# Mutating an antibody against a phage gp6-like head-tail connector protein

Target, phage gp6-like head-tail connector protein: MLDLTRTKSYLQVDFEDDDDFINLLVNASYIYLQNCTGKDFSQINNSLADLFCLALIKECYDNRDLTVAKAGDKLRHVMQSILIQLTYN

Starting antibody Fv (heavy chain HC and light chain LC, each numbered sequentially): VH: QVQLVQSGAEVKKPGSSVKVSCKASGYDIIDHFMNWVRQAPGQGLEWMGEITALLDSSYYNEKFKAKATITADKSTSTAYMELSSLRSEDTAVYYCARWDMDINDYKDYWGQGTTVTVSS VL: DIQMTQSPSSLSASVGDRVTITCRASQDISKNLNWYQQKPGKAPKLLIYYANNLQSGVPSRFSGSGSGTDFTFTISSLQPEDIATYFCQQNKKTPWTFGGGTKVEIK

The two are predicted to dock like this:
């Protein structure tokens, strides 16, 4: 599961004001992935799951009007290969 | 199938720079992080940082943030690490690595390593 | 940063001996610990992931155990081809960190 420091670095955030929001996005992204795949990726570090969730978090952080679900729908075509791999392999 | 092939050994003078390449084949580099690890003579391994071509973004171990620049070129499936202002303590073997920690077959893939020797 | 303390730094054992290597994390990493083998002049090779899962194609004489801060790697019956340096690595929290390594030799 993504840690806060790693996530903030990819978001190019070096302040603490958004830490609660970023943590909310991290949790929501792994829930979204679990709903898509039927698997819980929050308990073990999985590089492909982390990459999938990071893309969702960045989209939501850059576009504060998007929910994780809407960001996921917007990004599904681009990330479809990753999602298939997480679901079936 | 999956293969990481690195550029050859380098001998450099202090103050110069070096750019190490890591050519990936057998997969799409957009789908995976690429990592860089160093091993100084007689020492253990140190993680230097990672890159994702999906987001065109890198994340560094703070120890190496001022020393290393990690990039990738999607069109050639090649990752790069540039080391600046070389000093003798930068003498090491540098590895690129892809870690598949949850694709039902936890496989790691490593380049063969690139020896960088910094001597006056 | 999470420090990994690995012991011993080197050992010698006979073919067929049981070999045990330990790693201690400076804080709780749950089971987020991997074990690597490195032969001279070669890149590391993953043997054990998530503390106790054997990597595909790795002989069953290799095993791992532990959770939290204390971890053990075991070779149940040392073979000549097992001469290498072994490293633990934590992947709980960045930066990813490695133990100092254990050089295993045949006596």
């Amino acid at each position: 599961m993504l840690d806060l420091t790693r996530t903030k670095s990819y978001l190019q955030v070096d302040f603490e004001d958004d830490d609660d929001f970023i943590n909310l996005l991290v949790n929501a992204s792994y829930i979204y992935l679990q709903n898509c795949t039927g698997k819980d990726f929050s308990q073990i570090n999985n590089s492909l799951a982390d990459l999938f969730c990071l893309a969702l978090i960045k989209e939501c952080y850059d576009n504060r009007d998007l929910t994780v679900a809407k960001a996921g729908d917007k990004l599904r075509h681009v990330m479809q290969s990753i999602l298939i791999q997480l679901t079936y392999n | 199938q999956v293969q990481l092939v690195q550029s050859g050994a380098e001998v450099k003078k202090p103050g110069s720079s070096v750019k190490v390449s890591c050519k990936a084949s057998g997969y799409d580099i957009i789908d995976h992080f690429m990592n860089w690890v160093r091993q100084a003579p007689g020492q253990g391994l140190e993680w230097m940082g990672e890159i994702t071509a999906l987001l065109d973004s890198s994340y560094y171990n703070e120890k190496f943030k001022a020393k290393a620049t990690i990039t990738a070129d999607k069109s050639t499936s090649t990752a790069y690490m540039e080391l600046s202002s070389l000093r003798s303590e930068d003498t090491a073997v540098y590895y690129c690595a892809r870690w598949d920690m949850d694709i039902n077959d936890y496989k790691d893939y490593w380049g063969q390593g690139t020896t960088v020797t910094v001597s006056s | 940063d999470i420090q990994m303390t690995q012991s011993p730094s080197s050992l010698s054992a006979s073919v067929g001996d049981r070999v045990t290597i330990t790693c201690r994390a400076s804080q709780d990493i749950s089971k987020n610990l991997n074990w690597y083998q490195q032969k001279p002049g070669k890149a590391p090779k993953l043997l054990i992931y998530y503390a106790n899962n054997l990597q595909s194609g790795v002989p069953s004489r290799f095993s791992g155990s532990g959770s939290g801060t204390d971890f053990t790697f075991t070779i149940s019956s040392l073979q000549p081809e097992d001469i290498a340096t072994y490293f633990c690595q934590q992947n709980k929290k960045t930066p990813w960190t490695f133990g100092g390594g254990t050089k295993v030799e045949i006596k």

All structures and binding effects here are computed predictions, not experimental findings.

## HC F33G and HC D102N

HC Phe33 rests against target Tyr10 and Leu51, and HC Asp102 hydrogen-bonds to target Asn46. A colleague expects this candidate to bind more poorly than the starting design. Do you agree?

Prediction: Yes, far more poorly, and both mutations are dropped. No reliable binding pose emerges. Losing the ring plausibly leaves a cavity, though neither mutation is tested alone.

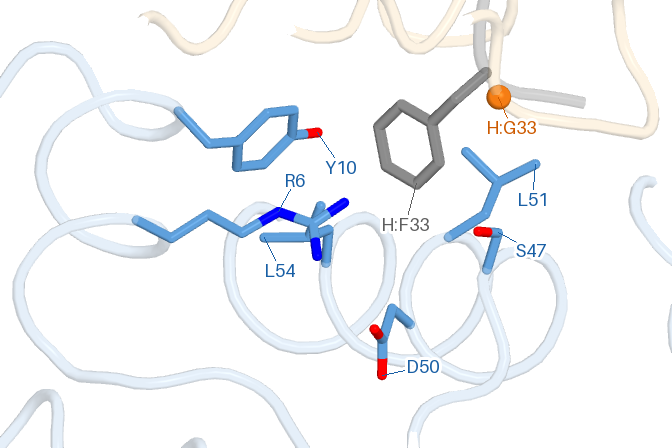
HC F33G near target Tyr10 and Leu51, with the old side chain gray, the new one orange and target residues blue. Here and below, any dashes link polar atoms that lie close in one sampled model; the text goes by what most predictions agree on, which may be fewer bonds.

## HC S57Y and HC Y59T

HC Ser57 touches target Tyr10, while HC Tyr59 covers target Arg6, Ser9 and Tyr10. Might these mutations weaken predicted binding?

Prediction: Yes, greatly, so neither is kept. Tyr57 reaches target Ser9, Tyr10 and Gln12, and both new residues hydrogen-bond to Ser9, but Thr59 misses Arg6. The added bonds may not make up for the ring at 59.

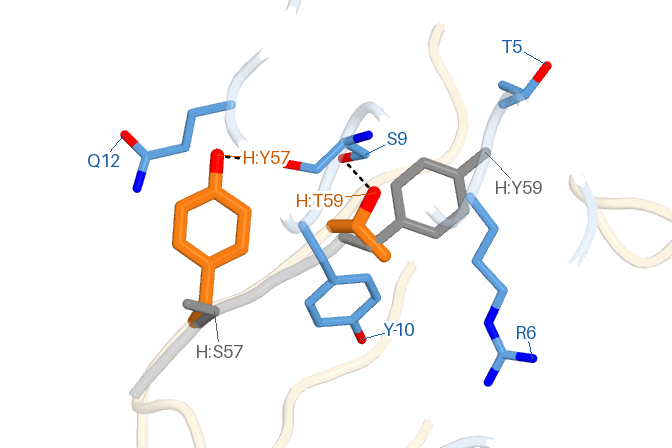
HC S57Y and Y59T beside target Arg6, Ser9, Tyr10 and Gln12.

## HC T52I and HC M101L

HC Thr52 sits against target Tyr10 and Leu51; HC Met101 only grazes target Asn45 and Ser47. Would you expect weaker or stronger binding?

Prediction: Much weaker, with no dependable pose, and both are discarded. Isoleucine may crowd a snug site, or the branched leucine may disturb CDR-H3.

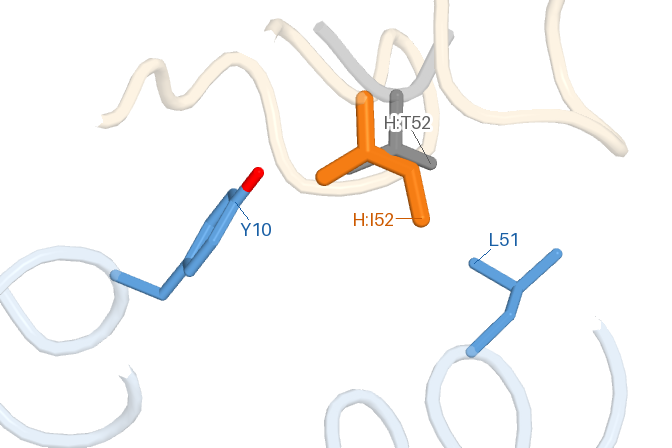
HC T52I with target Tyr10 and Leu51.

## HC W99E and LC Y50F

HC Trp99 has a backbone hydrogen bond with target Ser47, and LC Tyr50 leans on target Ile44. Is a colleague right to expect poorer binding?

Prediction: Yes, and the starting design stays. Glu99 hardly reaches Ser47, Phe50 makes no lasting contact, and HC Asp31 loses its bond to target Ser81. Trading a large ring for a charge may unsettle CDR-H3.

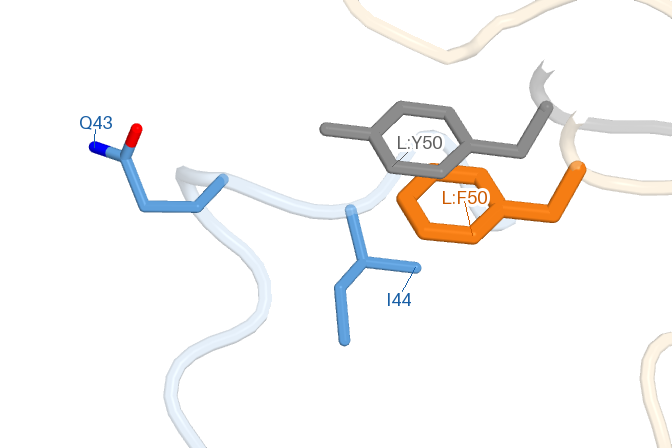
LC Y50F near target Gln43 and Ile44.

## HC F33Y and HC D102T

HC Phe33 contacts target Tyr10 and Leu51, and HC Asp102 bonds to target Asn46. Does the modelled binding weaken with this pair?

Prediction: It does, and neither is retained. Tyr33 keeps both contacts and adds target Ser47, while Thr102 exchanges the Asn46 bond for contact with target Asn89. Burying a hydroxyl or losing that bond could outweigh the gains.

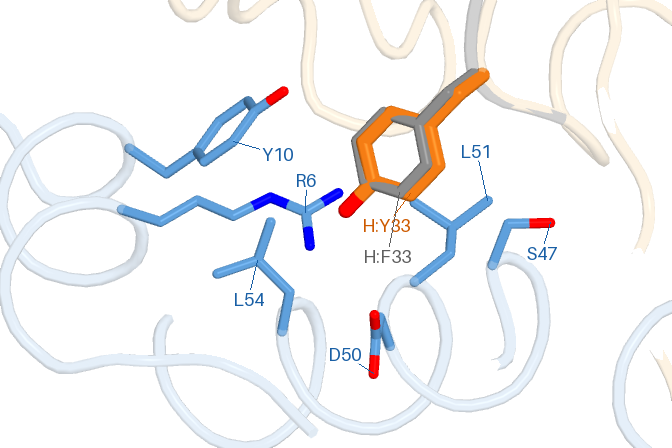
HC F33Y among target Tyr10, Ser47 and Leu51.

## HC S57G and HC D102N

HC Ser57 lies against target Tyr10, and HC Asp102 has its hydrogen bond to target Asn46. Should this candidate be predicted to bind more weakly or more strongly?

Prediction: More strongly, and it becomes the best design so far. Both new residues only skim the target, but backbone hydrogen bonds appear between HC Ser58 and target Ser9, and between HC Met101 and target Ser47. Added flexibility or the removed charge may let the loops settle.

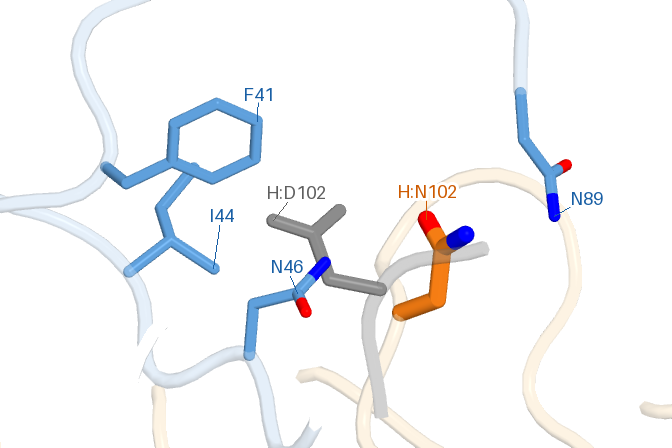
HC D102N near target Ile44, Asn46 and Asn89.

## HC D31T and HC D100S

In the best design so far, HC Asp31 brushes target Leu48, Leu51 and Ile82, and HC Asp100 brushes target Ser47. A colleague predicts poorer binding. Is that so?

Prediction: Yes, and both aspartates stay. The replacements touch the target just as lightly, but HC Met101 loses its backbone bonding with Ser47. The effect may be indirect, through loop shape.

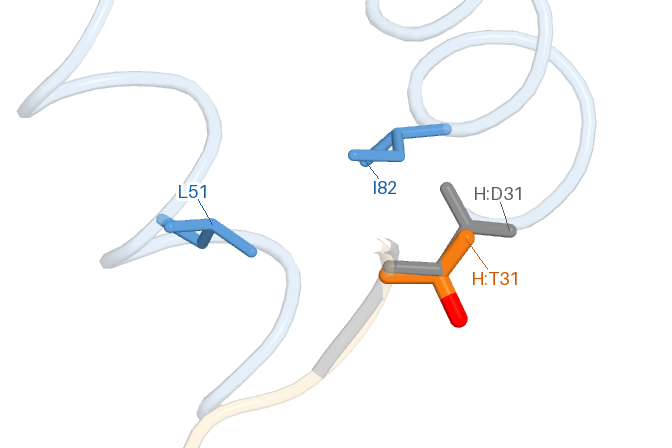
HC D31T near target Leu51 and Ile82.

## HC E50Y and HC Y59T

HC Glu50 forms a salt bridge with target Arg6 and a hydrogen bond with target Tyr10. HC Tyr59 spans target Thr5, Arg6, Ser9 and Tyr10. Might this be a weaker binder in the model?

Prediction: Far weaker, with no trustworthy pose, so both are rejected. Tyrosine cannot balance the arginine's charge, and threonine probably covers too little of the helix.

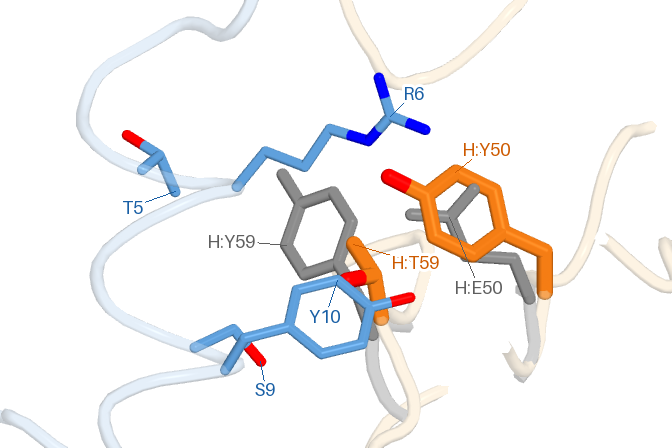
HC E50Y and Y59T, laid onto the earlier design's pose, with target Arg6, Ser9 and Tyr10.

## HC G57S and LC N91S

HC Gly57 scarcely meets target Tyr10, and LC Asn91 has a backbone hydrogen bond with target Asn45. Is predicted binding weaker or stronger?

Prediction: Probably neither; it is roughly equal, and the best design so far stands. Ser57 regains contact with Tyr10, and Ser91 keeps the backbone bond. This hints that Asn102 mattered more than Gly57 earlier, although the LC mutation clouds the comparison.

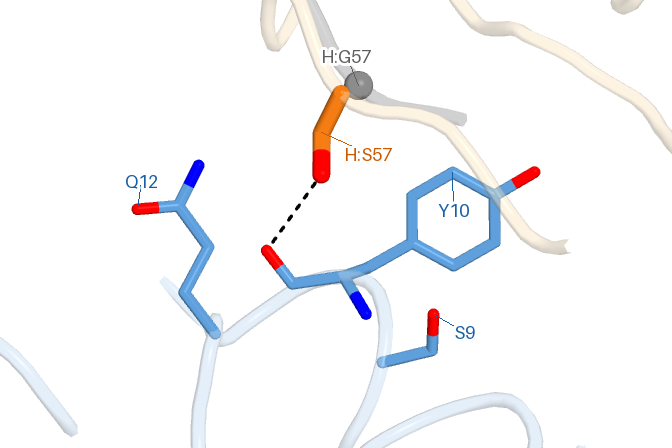
HC G57S beside target Ser9, Tyr10 and Gln12.

## HC I103S and LC T94M

HC Ile103 touches target Ile44. LC Thr94 hydrogen-bonds to target Asp3 and contacts target Arg6. Would you share a colleague's expectation of poorer binding?

Prediction: No, binding is stronger, and both mutations carry forward. Ser103 makes only glancing contact, and Met94 keeps Arg6 without the Asp3 bond. Methionine may suit the arginine's aliphatic stem, or serine may free room for CDR-H3; the contacts alone do not explain the gain.

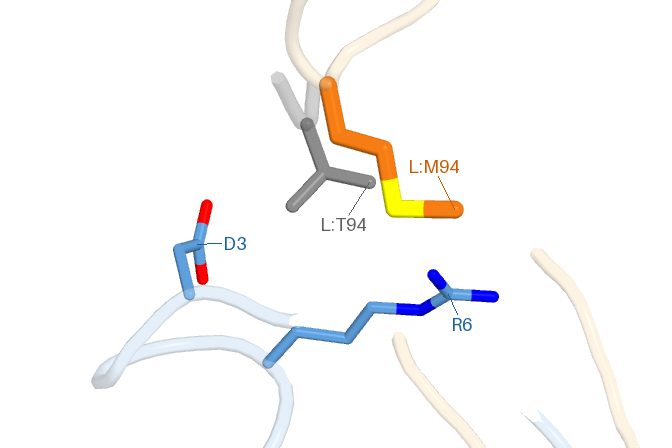
LC T94M with target Asp3 and Arg6.

## HC S58L and HC S103L

HC Ser58 has a backbone bond with target Ser9, and HC Ser103 lightly touches target Asn46 and Asn89. Do two leucines weaken predicted binding?

Prediction: Yes, sharply, and both serines remain. Leu58 keeps the bond and Leu103 reaches target Ile44, while HC Asp31 slips off target Ile82. As with isoleucine, bulk at 103 may be unhelpful, but Leu58 could also be responsible.

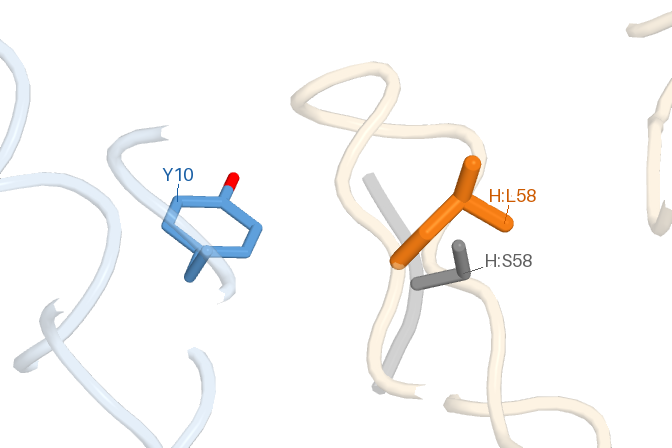
HC S58L near target Tyr10.

## HC I51W and HC N102R

HC Ile51 is barely in reach of target Tyr10. HC Asn102 now touches target Ile44 and hydrogen-bonds with target Asn45 and Asn46. Would you expect binding to fall or rise?

Prediction: It falls steeply, no credible pose is found, and neither is kept. Tryptophan may distort CDR-H2, and arginine may be too long for the asparagine's site.

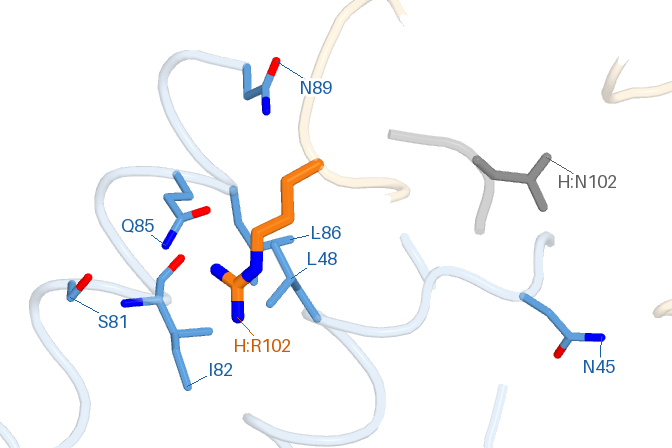
HC N102R, laid onto the earlier design's pose, near target Asn45, Leu48, Gln85 and Asn89.

## HC T52P and HC Y59E

HC Thr52 meets target Tyr10 and Leu51, and HC Tyr59 covers target Thr5, Arg6, Ser9 and Tyr10. Does a colleague's prediction of poorer binding hold?

Prediction: Yes, by a wide margin, and both are dropped. Pro52 keeps its contacts. Glu59 bonds to Ser9 but loses Thr5 and Arg6, and HC Phe33 parts from Tyr10. The missing ring or proline's rigidity could explain the decline.

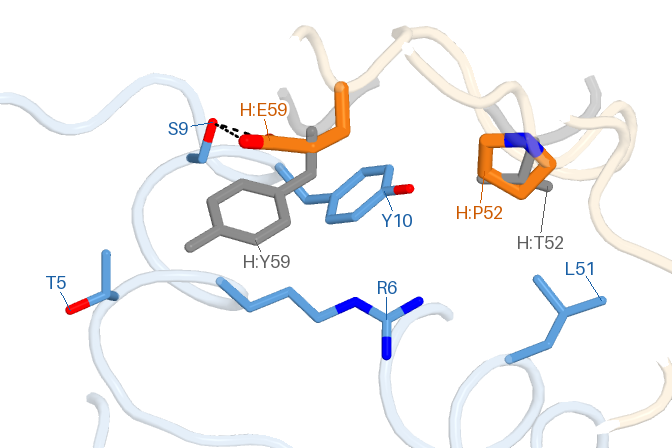
HC T52P and Y59E with target Arg6, Ser9, Tyr10 and Leu51.

## LC N32Y and LC N91S

LC Asn32 only grazes target Ile44 and Asn45, while LC Asn91 has its backbone bond with Asn45. Might modelled binding be weaker with these mutations?

Prediction: It is stronger, in fact, and both are adopted. Tyr32 settles against Ile44 and LC Trp96 meets Asn45, though several backbone bonds go, including the one at 91. N91S appeared earlier in a neutral pair, so covering the hydrophobic Ile44 with a ring is the likelier, though unproven, cause.

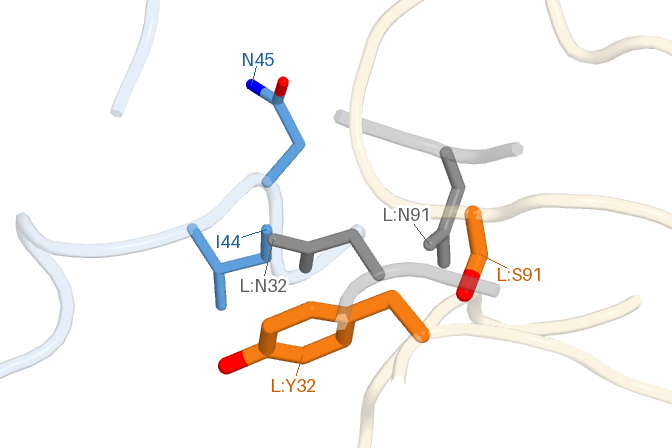
LC N32Y and N91S beside target Ile44 and Asn45.

## HC H32N and HC N102Q

HC His32 rests on target Leu48, and HC Asn102 engages target Ile44, Asn45 and Asn46. Is this candidate expected to bind more weakly or more strongly?

Prediction: Far more weakly, so neither is retained. Both replacements make only faint contact, and HC Met101 loses a bond with target Ser47. Glutamine's extra carbon may misplace the amide, while Asn32 offers Leu48 less surface.

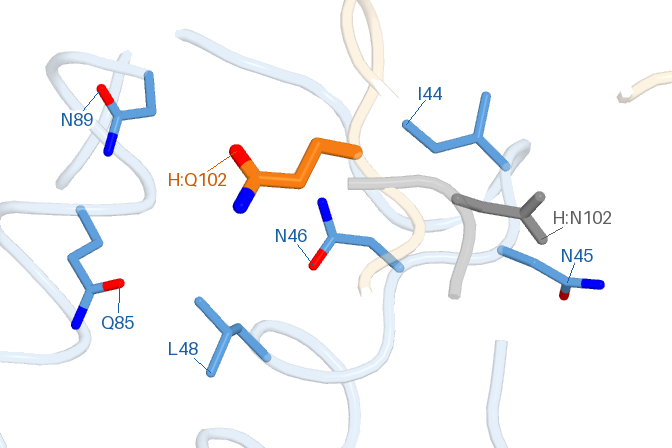
HC N102Q near target Ile44, Asn45, Asn46 and Asn89.

## HC E50L and HC G57L

HC Glu50 pairs with target Arg6 and Tyr10, and HC Gly57 hardly touches Tyr10. A colleague expects poorer binding. What do you think?

Prediction: Your colleague is right; binding is far poorer, without a convincing pose, and both are discarded. Leucine cannot form Glu50's salt bridge or hydrogen bond, and it may crowd position 57.

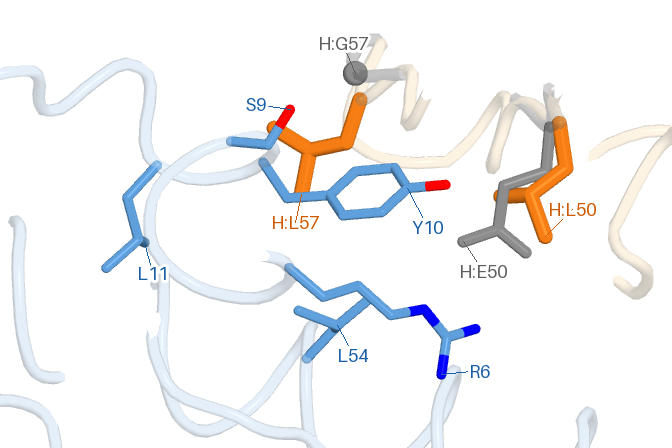
HC E50L and G57L, laid onto the earlier design's pose, with target Arg6, Ser9 and Tyr10.

## HC Y59R and HC S103T

HC Tyr59 lies across target Thr5, Arg6, Ser9 and Tyr10, and HC Ser103 skims target Asn46. Does predicted binding weaken?

Prediction: Yes, greatly, and neither carries forward. Arg59 keeps all but Thr5, Thr103 touches target Leu48, and HC Ser58 loses its Ser9 bond. A positive charge beside Arg6 is probably a poor substitute for the ring.

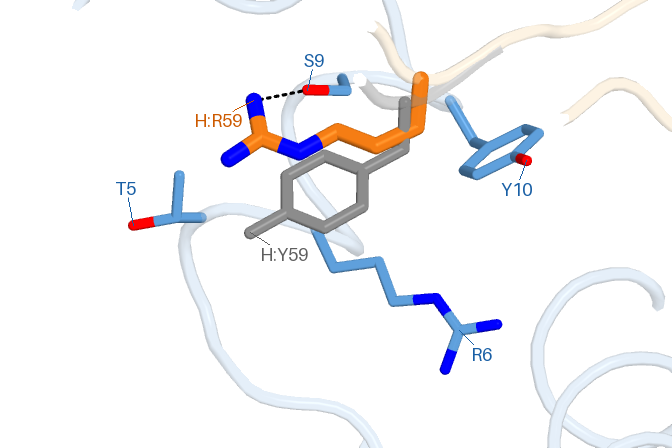
HC Y59R with target Thr5, Arg6, Ser9 and Tyr10.

## What the predictions favor

The best design overall carries HC S57G, D102N and I103S with LC N32Y, N91S and T94M. Its interface is modelled with confidence, and it is predicted to bind far better than the start.

Final sequence: VH: QVQLVQSGAEVKKPGSSVKVSCKASGYDIIDHFMNWVRQAPGQGLEWMGEITALLDGSYYNEKFKAKATITADKSTSTAYMELSSLRSEDTAVYYCARWDMNSNDYKDYWGQGTTVTVSS VL: DIQMTQSPSSLSASVGDRVTITCRASQDISKYLNWYQQKPGKAPKLLIYYANNLQSGVPSRFSGSGSGTDFTFTISSLQPEDIATYFCQQSKKMPWTFGGGTKVEIK

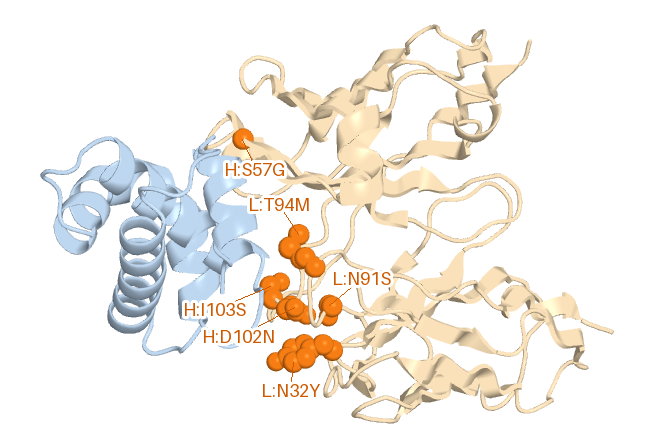
The final complex, with the target pale blue, the binder pale orange and side chains that differ from the start as orange spheres.

Mutations came in pairs, so individual preferences are inferences. Around target Arg6 and Tyr10, the predictions favor an acidic HC Glu50 and an aromatic HC Tyr59, with LC Met94 alongside Arg6. Between target Tyr10 and Leu51 they favor the plain ring of HC Phe33 and the compact HC Thr52. HC Leu54 and Leu55, never mutated, extend this hydrophobic contact along the target helix.

At target Ile44 to Leu48, they favor an aromatic LC Tyr32, the short neutral amide of HC Asn102, the ring of HC His32 and backbone bonding from HC Met101.

They argue against replacing HC Glu50, Tyr59, Phe33 or Thr52, lengthening HC Asn102, or adding bulk at HC 57 and 103, where small side chains fare best.